Ranked Variants of a Nanobody Against FosX

The target was the fosfomycin resistance protein FosX from Listeria innocua serovar 6a.

Target sequence: MISGLSHITLIVKDLNKTTTFLEEIFDAEEIYSSGDDTFSLSKEKFFLIAGLWICIMEGESLQERTYNHIAFQIQAEEMDEYIERIKSLGMEIKPERSRVKGEGRSVYFYDYDNHLFELHAGTLEERLKRYHK

Starting nanobody, numbered sequentially along the chain: EVQLLESGGGEVQPGGSLRLSCAASGFELGPGANSWYRQAPGKQREWVSTIRKRGRTSYAESVKGRFTISRDNAKNTLYLQMSSLRAEDTAVYYCATRQPEVKKKNIVAQYYWGQGTLVTVKP

A model of the two together, with the target as the first chain:
């Protein structure tokens, strides 16, 4: 049976620039770098974000932006601090949409390769409780 | 039991300085992110500054260049050095920390808060 999420792989144009993005915003911990040794399709690095294995591989950026995204959970009290982290890297935060009462706050932003990320202050249980399910 | 106790508040003239302290007991500050917040009368509580596990600091725009957050792990104490104080800085200042999740109860991680220390900058 499936026992959980193993990892996520993102293709990025500049491994070092994305490393700074991951470390500064998400407190990512780099646990592996291939350097010039290519045991996979290209140069790569592995990170942990709150125990989740994130792989980045050198390659071409996404050609366009979409709504496909990865969302990480944060506490509501942390939102303004994370917003400052994002802005300090020169990243543009997408306008926050209107929220229904009890729906957690979110912030959305793209990395350098058109991957969309979200920080969400809420839980699935809270969302479903409001949705009458 | 986790406890956070703020001290160092008081009255000060505009342009003055204060150093706030937050002594922690029942846990260690160093592994976590530790923050200062403030709340003026009739206003929402606002984030002021955070220091993270690797020592990286961040500040609200309103306090950048005037306030400095620091942590002494040996004394298990969080600090906020405030300078060039203005009337708008008048508030109750709270320290906060996020503790490791309590696994037995499957509780969502939450901030732990101190009781607050009042800072009054005279008009």
């Amino acid at each position: 049976m499936i026992s959980g999420l193993s990892h996520i792989t993102l293709i990025v144009k500049d491994l070092n620039k994305t490393t700074t993005f991951l470390e500064e915003i998400f407190d990512a911990e780099e646990i592996y770098s291939s350097g010039d040794d290519t045991f996979s399709l290209s140069k790569e690095k592995f990170f942990l974000i709150a125990g989740l294995w994130i792989c980045i591989m050198e390659g071409e950026s996404l050609q366009e932006r979409t709504y496909n995204h990865i969302a990480f959970q944060i506490q509501a009290e942390e939102m303004d601090e994370y917003i400052e982290r994002i802005k300090s890297l020169g990243m543009e935060i997408k306008p926050e949409r209107s929220r229904v009462k009890g729906e957690g706050r979110s912030v959305y932003f793209y990395d350098y390769d058109n991957h969309l990320f979200e920080l969400h202050a809420g839980t699935l249980e809270e969302r479903l409780k409001r949705y009458h399910k | 039991e986790v406890q956070l106790l703020e001290s160092g508040g008081g009255e000060v003239q505009p342009g003055g300085s204060l150093r706030l302290s937050c002594a922690a007991s029942g846990f260690e500050l160093g592994p976590g992110a530790n923050s200062w917040y403030r709340q003026a009368p009739g206003k929402q509580r606002e984030w002021v500054s955070t220091i993270r596990k690797r020592g990286r600091t961040s500040y609200a725009e309103s306090v950048k260049g005037r306030f400095t957050i620091s942590r002494d792990n040996a004394k298990n104490t969080l600090y906020l050095q405030m300078s060039s104080l203005r009337a708008e800085d008048t508030a109750v200042y709270y320290c906060a920390t996020r503790q490791p999740e309590v696994k037995k109860k499957n509780i969502v991680a939450q901030y732990y808060w101190g009781q607050g220390t009042l800072v009054t900058v005279k008009p």

All structures and outcomes here were computed rather than measured.

The first mutant carried R52T and R56K in the nanobody's CDR2. R52 had formed salt bridges with target E24 and D27 and hydrogen-bonded to the E24 backbone, while R56 also paired with E24. Predicted binding was weaker, so the starting design remained the current lead. K56 kept its salt bridge, but T52 hardly reached the target, suggesting that the cost lay in shortening and neutralizing that side chain.

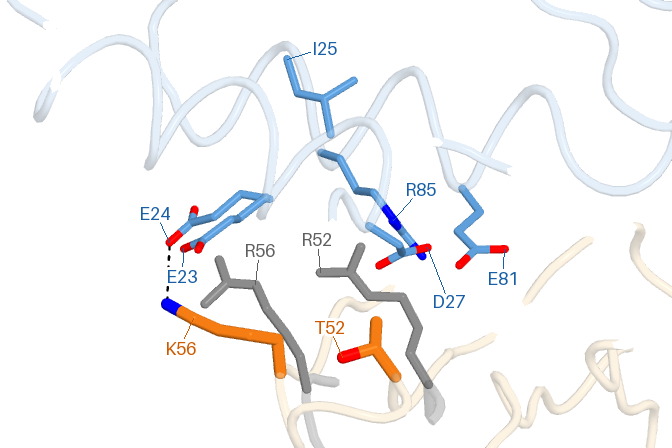
R52T and R56K are shown with old side chains in gray, new ones in orange, and target residues, including E24 and D27, in blue. Only one of the repeated predictions is pictured each time, with dashes for its possible hydrogen bonds; the text counts only contacts that most of the models share.

The second mutant combined R52T and R56K, both facing target E24, with R54K at a CDR2 position without steady contacts. It was strongly disfavored by the calculation and could not be placed reliably on FosX. Only R54K distinguished it from the first mutant, so arginine 54 apparently mattered in this background, although the starting contacts did not explain why.

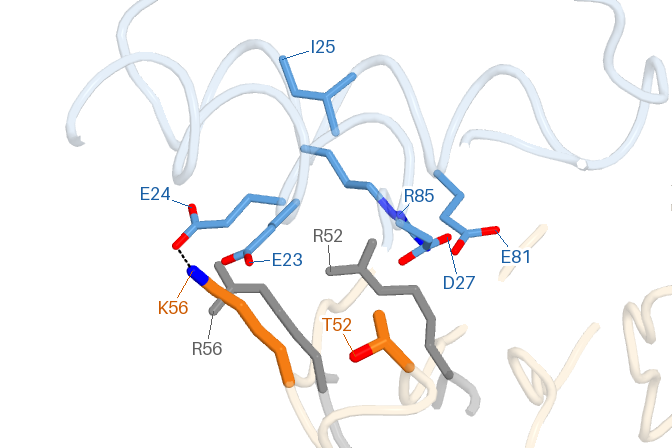
R52T and R56K are shown with target E23, E24, D27 and R85.

The next mutant joined R56K to P100L and A109Q in CDR3. R56 had paired with target E24, P100 had no stable partner, and A109 grazed target Q75. Predicted binding was essentially unchanged, and the mutations were not kept. K56 preserved the salt bridge, L100 packed against target A50, and Q109 stayed peripheral. Lysine seemed an adequate substitute at position 56.

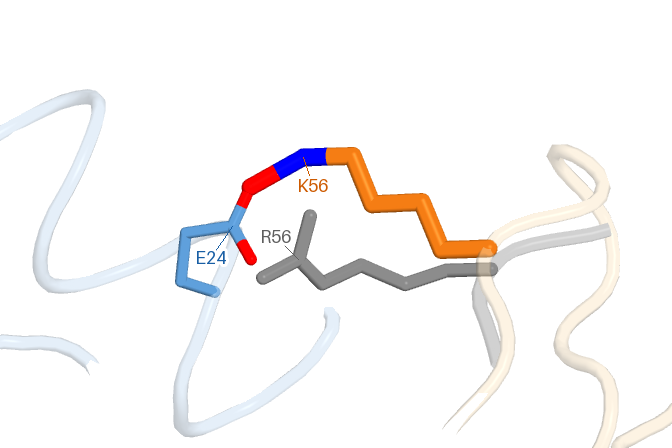
R56K is shown beside target E24.

R52K, R56Y and Q110S were then tried together. Both arginines had paired with target E24, R52 also with D27, while Q110 in CDR3 had no regular contact. The set was expected to reduce affinity greatly and was discarded. No dependable binding geometry emerged. Shortening one cation and removing the other may have left this acidic patch poorly matched.

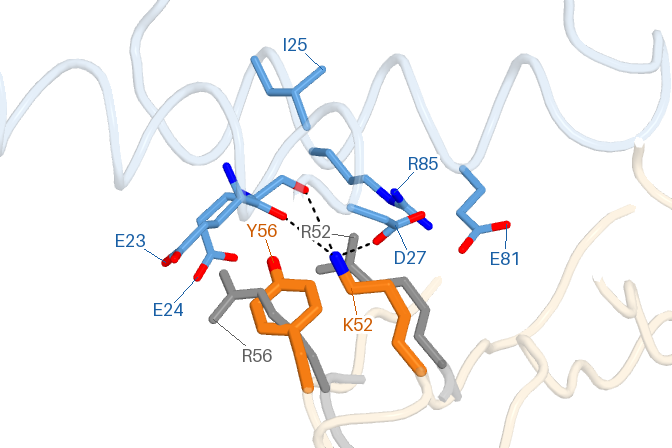
R52K and R56Y are shown with target E23, E24 and D27.

Another mutant carried G32A in CDR1, S58Y in CDR2 and Y111K in CDR3. G32 had no steady partner, S58 hydrogen-bonded to target E81, and Y111 lay against target E77 and E78. The combination was predicted to boost binding greatly and became the current lead. K111 formed salt bridges with E77 and E78, Y58 hydrogen-bonded to target E24 and rested on R85, and A32 stayed out of contact. Better charge pairing and a larger packing surface were plausible contributors, though neither was tested alone.

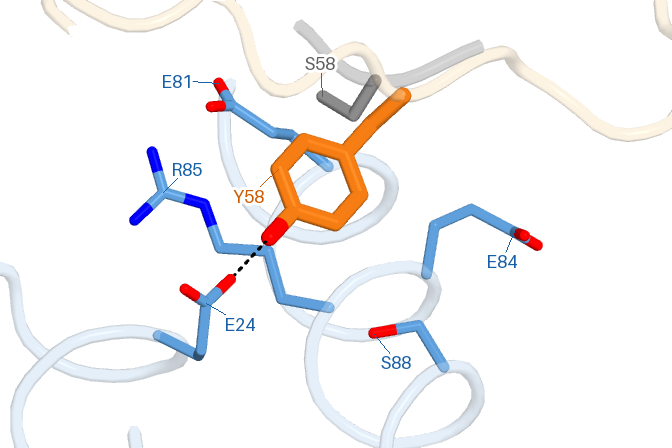
S58Y is shown among target E24, E81, E84, R85 and S88.

A33V in CDR1 and R56K were made on this new background. A33 had no lasting contact, while R56 paired with target E24 and hydrogen-bonded to S88. The pair was expected to enhance affinity, and both mutations entered the current lead. V33 lightly touched target D27, E81 and R85, and K56 retained the E24 salt bridge, although binder R52 and Y58 lost their polar links to E24. Valine may have filled a small gap, but the contacts offered no clear explanation.

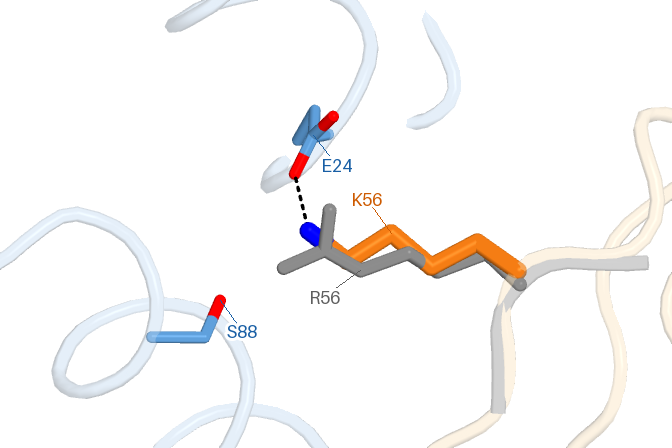
R56K is shown with target E24 and S88.

R52E came next, with K103L and N106Q in CDR3. R52 now bonded to the backbone of target E23, paired with D27, and lay against E24 and R85. K103 skimmed target L48, and N106 had no steady partner. Predicted binding was far weaker, and the current lead stood. The complex could not be modelled confidently, plausibly because E52 brought a negative charge to an already acidic patch.

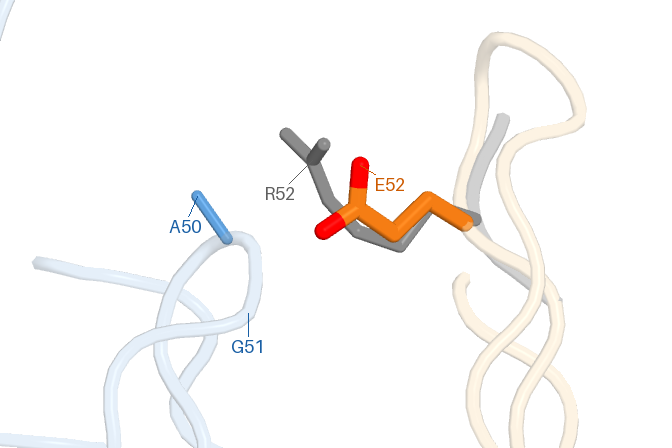
R52E is shown with target A50 and G51, with the old binder laid onto the new pose.

R52T was then paired with V102D. The first mutation removed the arginine linking target E23 and D27, and the second changed a CDR3 valine without consistent contacts. The calculation strongly disfavored this mutant, which was dropped. Its placement was uncertain, but losing a positive charge while adding a negative one probably suited the acidic surface poorly.

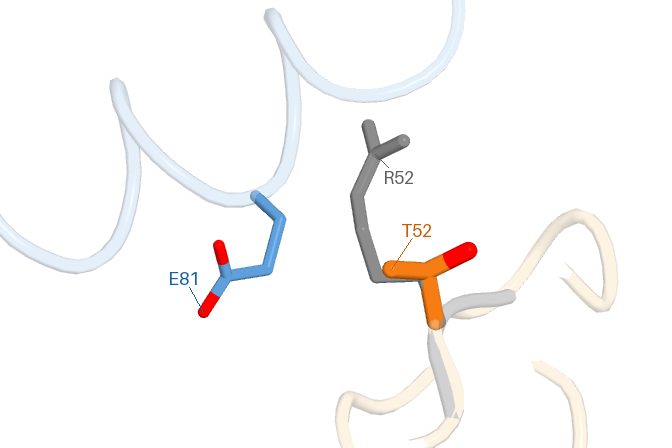
R52T is shown with target E81, with the old binder superimposed on the new pose.

The following mutant carried R54K and Y58F. In the current lead, R54 formed a salt bridge with target E23, and Y58 rested on target R85. Expected affinity stayed about level, and neither mutation was adopted. Both new residues reproduced those contacts, suggesting that the tyrosine hydroxyl was dispensable and that lysine could serve at 54 while R52 was present.

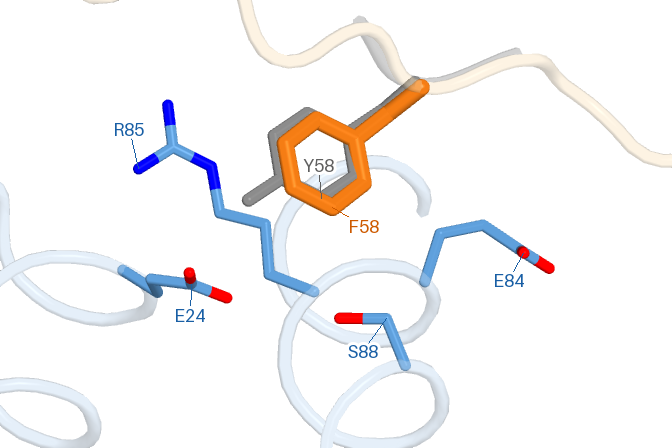
Y58F is shown with target E24, E84, R85 and S88.

Y59H, R98H and K103W were tested together. R98 in CDR3 had salt-bridged target E78 and E81, despite the nearby positive charge of R85, while Y59 and K103 only brushed target E84 and L48, respectively. The set was predicted to diminish binding and was not retained. W103 gained packing against target I31 and L48 and a backbone hydrogen bond to E29, but H59 stayed marginal and H98 merely grazed target D27. Losing the salt bridges to a shorter, mostly neutral histidine probably outweighed the gains.

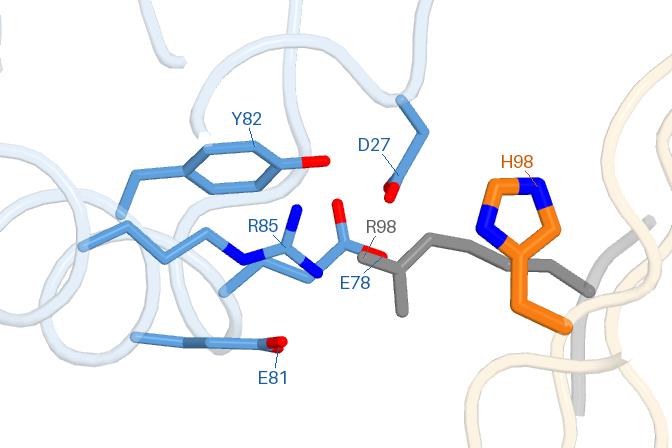
R98H is shown with target D27, E78, E81 and R85.

Another mutant combined R52H, Y58K and I107N. R52 had linked target E23 and D27, Y58 lay on target R85, and I107 in CDR3 skimmed target A50. Predicted binding was much weaker, leaving the current lead in place. No reliable arrangement was found. Histidine may have lost the D27 pairing, and K58 may have been repelled by R85, but their effects could not be separated.

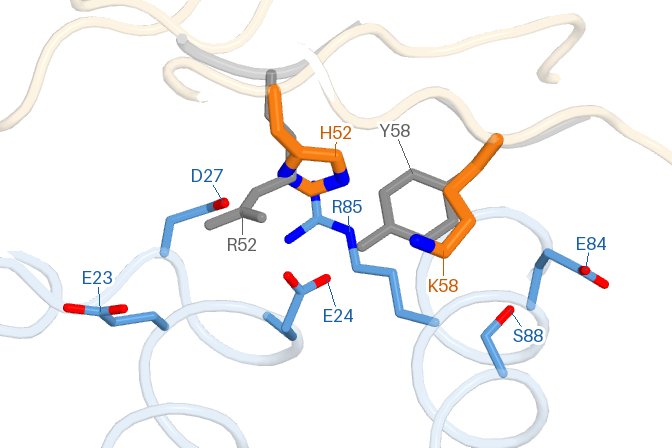
R52H and Y58K are shown with target E23, E24, D27 and R85.

R98L, K104N and K105T all lay in CDR3. R98 had paired with target E78 and E81, whereas neither lysine had a steady partner. These mutations were expected to reduce affinity sharply and were set aside. L98 only brushed target D27, and N104 and T105 remained unengaged. The lost salt bridges were a likely cause, perhaps compounded by a lower overall positive charge.

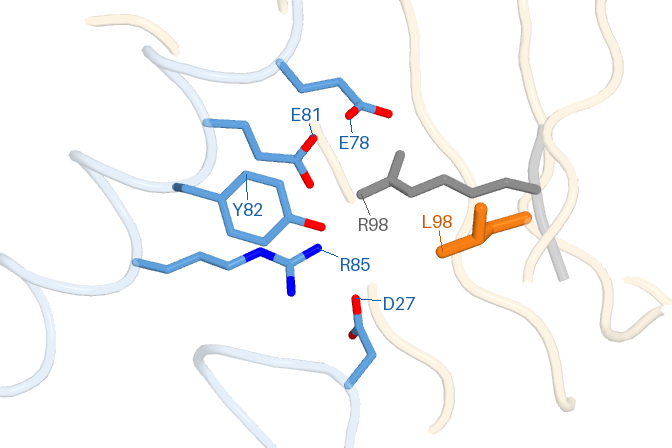
R98L is shown with target D27, E78, E81 and R85.

K53Y, Y58I and R98K followed. K53 in CDR2 had no stable contact, Y58 rested on target R85, and R98 bridged target E78 and E81. The calculation heavily disfavored the mutant, and the current lead was kept. The nanobody shifted, with Y53 hydrogen-bonding to target E23, I58 lying against E81 and R85, and K98 pairing only with E78. Binder R52 also exchanged target D27 for E24. Lysine may not span two carboxylates as arginine's broad guanidinium group can, though any of the mutations could have caused the shift.

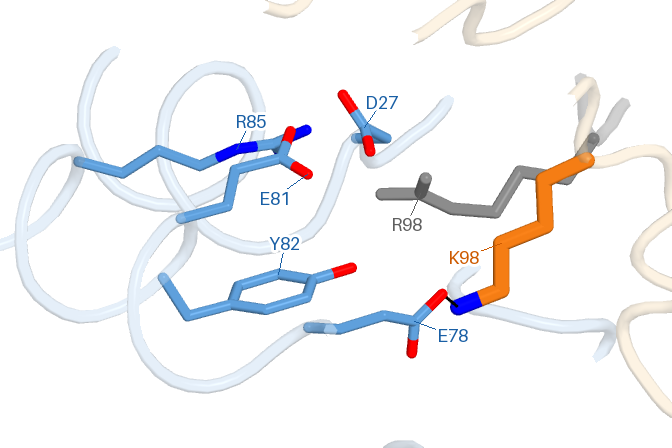
R98K is shown with target E78, E81, Y82 and R85.

The next mutant carried R52W, V102R and K105F. R52 had made polar links to target E23 and D27, while V102 and K105 had no regular partners. It was predicted to diminish binding greatly and was not pursued. W52 covered the same patch without those links, R102 paired with target E29, and F105 packed against target L48 and W53. The added contacts did not compensate, possibly because a bulky ring screened carboxylates from water without balancing their charge.

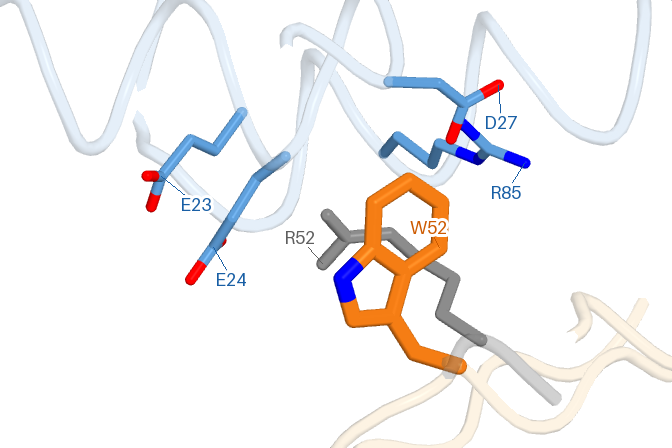
R52W is shown against target E23, E24, D27 and R85.

V33N, K56S and K111N were then combined. V33 had lightly touched target D27, E81 and R85, while K56 and K111 formed salt bridges with target E24 and E78, respectively. Predicted binding was weaker, and the current lead stayed. N33, S56 and N111 hydrogen-bonded to target D27, E24 and E77, in that order. Neutral hydrogen bonds seemed an incomplete replacement for charge pairing on this surface.

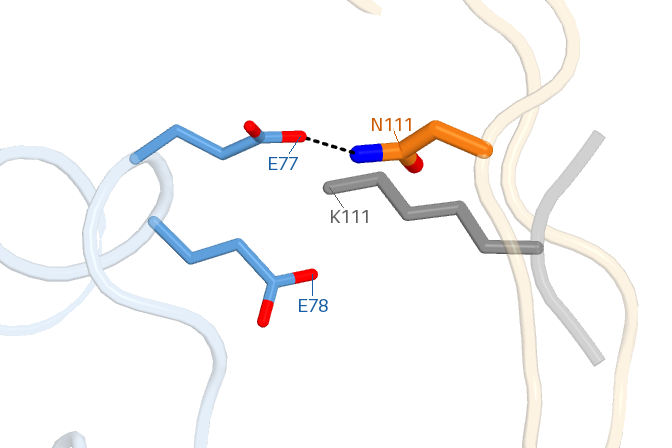
K111N is shown beside target E77 and E78.

T50Y and K56H in CDR2 were tried with I107Q. T50 had packed against and hydrogen-bonded to target E81, K56 paired with target E24, and I107 grazed target A50. The set was expected to reduce affinity substantially and was rejected. Y50 lay across target E81, E84 and R85, while H56 and Q107 had no steady contacts. The nanobody moved, and its R52 lost the links to target E23 and D27. Tyrosine may have been too large for position 50, with the lost charge at 56 adding to the cost.

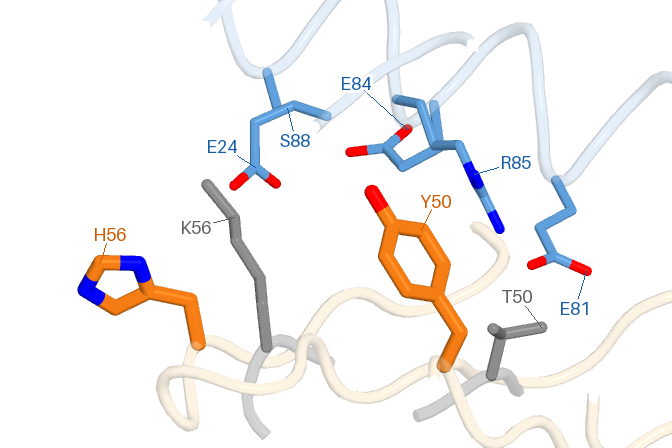
T50Y and K56H are shown with target E24, E81, E84 and R85.

R52T was next combined with P100L and N106K. R52 had engaged target E23, E24, D27 and R85, P100 skimmed D27, and N106 had no stable partner. The calculation slightly favored this mutant, which became the current lead. T52 made only glancing contact, L100 packed against target A50, K106 stayed free, and binder R54 gained packing on target E23. This packing, with K106 restoring the net charge, may have offset the loss of R52. Neither R52T nor P100L had brought a gain in earlier combinations, so context evidently mattered.

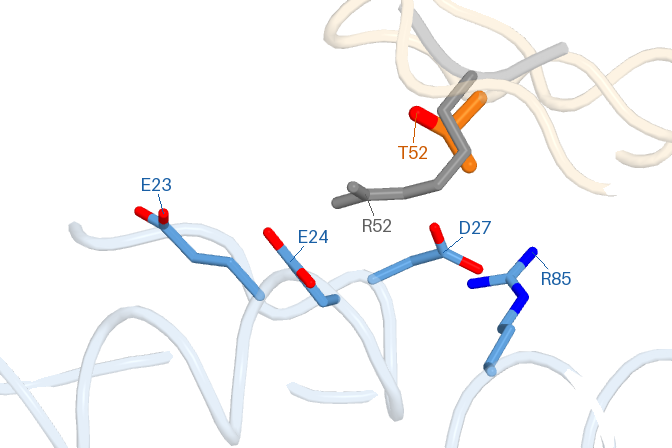
R52T is shown with target E23, E24, D27 and R85.

R54K and K111A were made on that design. R54 had packed against and salt-bridged target E23, and K111 had paired with target E77 and E78. Predicted binding was far weaker, and neither mutation was kept. No trustworthy pose emerged. Alanine could not supply the K111 salt bridges, and R54K may again have been costly without R52, but the two were not separated here.

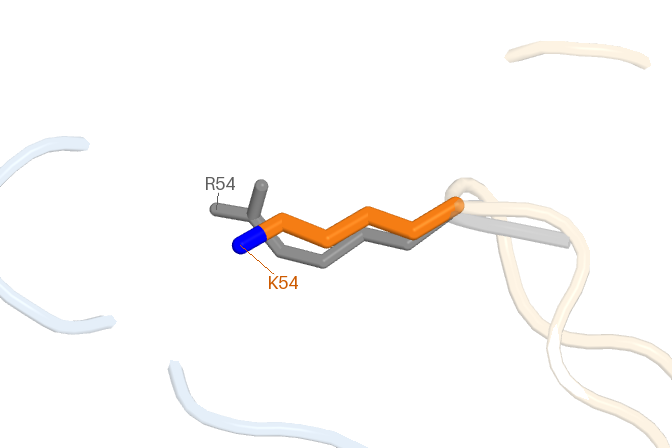
R54K is shown with the old binder laid onto the new pose and no target residue close enough to draw.

The best design overall carried G32A, A33V, R52T, R56K, S58Y, P100L, N106K and Y111K. Its predicted binding was far stronger than that of the start, and its interface was modelled confidently.

Its sequence was: EVQLLESGGGEVQPGGSLRLSCAASGFELGPAVNSWYRQAPGKQREWVSTITKRGKTYYAESVKGRFTISRDNAKNTLYLQMSSLRAEDTAVYYCATRQLEVKKKKIVAQKYWGQGTLVTVKP

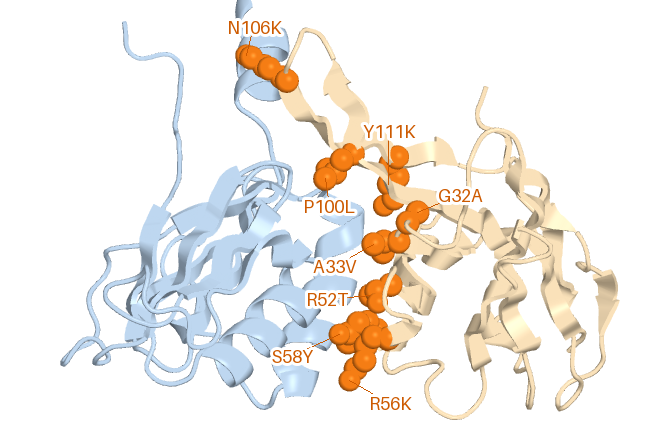
The whole final complex is shown with the target in pale blue, the binder in pale orange, and side chains that differ from the start as orange spheres.

The predictions favored a binder that met the acidic helices of FosX with long, positive side chains: R98 for target E78 and E81, K111 for E77 and E78, R54 for E23, and lysine or arginine at 56 for E24. They also favored designs with a small hydrogen-bonding residue at binder position 50 against target E81 and an aromatic ring at 58 against target R85, and they accommodated leucine at 100 against target A50. The nanobody's framework contributed Y37 against target E77, W47 against D80, E81 and E84, and K64 paired with E84, although these positions were never varied.

The calculation disfavored combinations that added acidic residues, replaced R98, neutralized positions 56 and 111, or put bulky rings at 50 or 52. Replacing R52 was usually costly too, and was tolerated only with threonine in a design that kept R54 and added L100 and K106. Across the series, extra contacts seldom improved predicted binding when they came at the expense of charge pairing.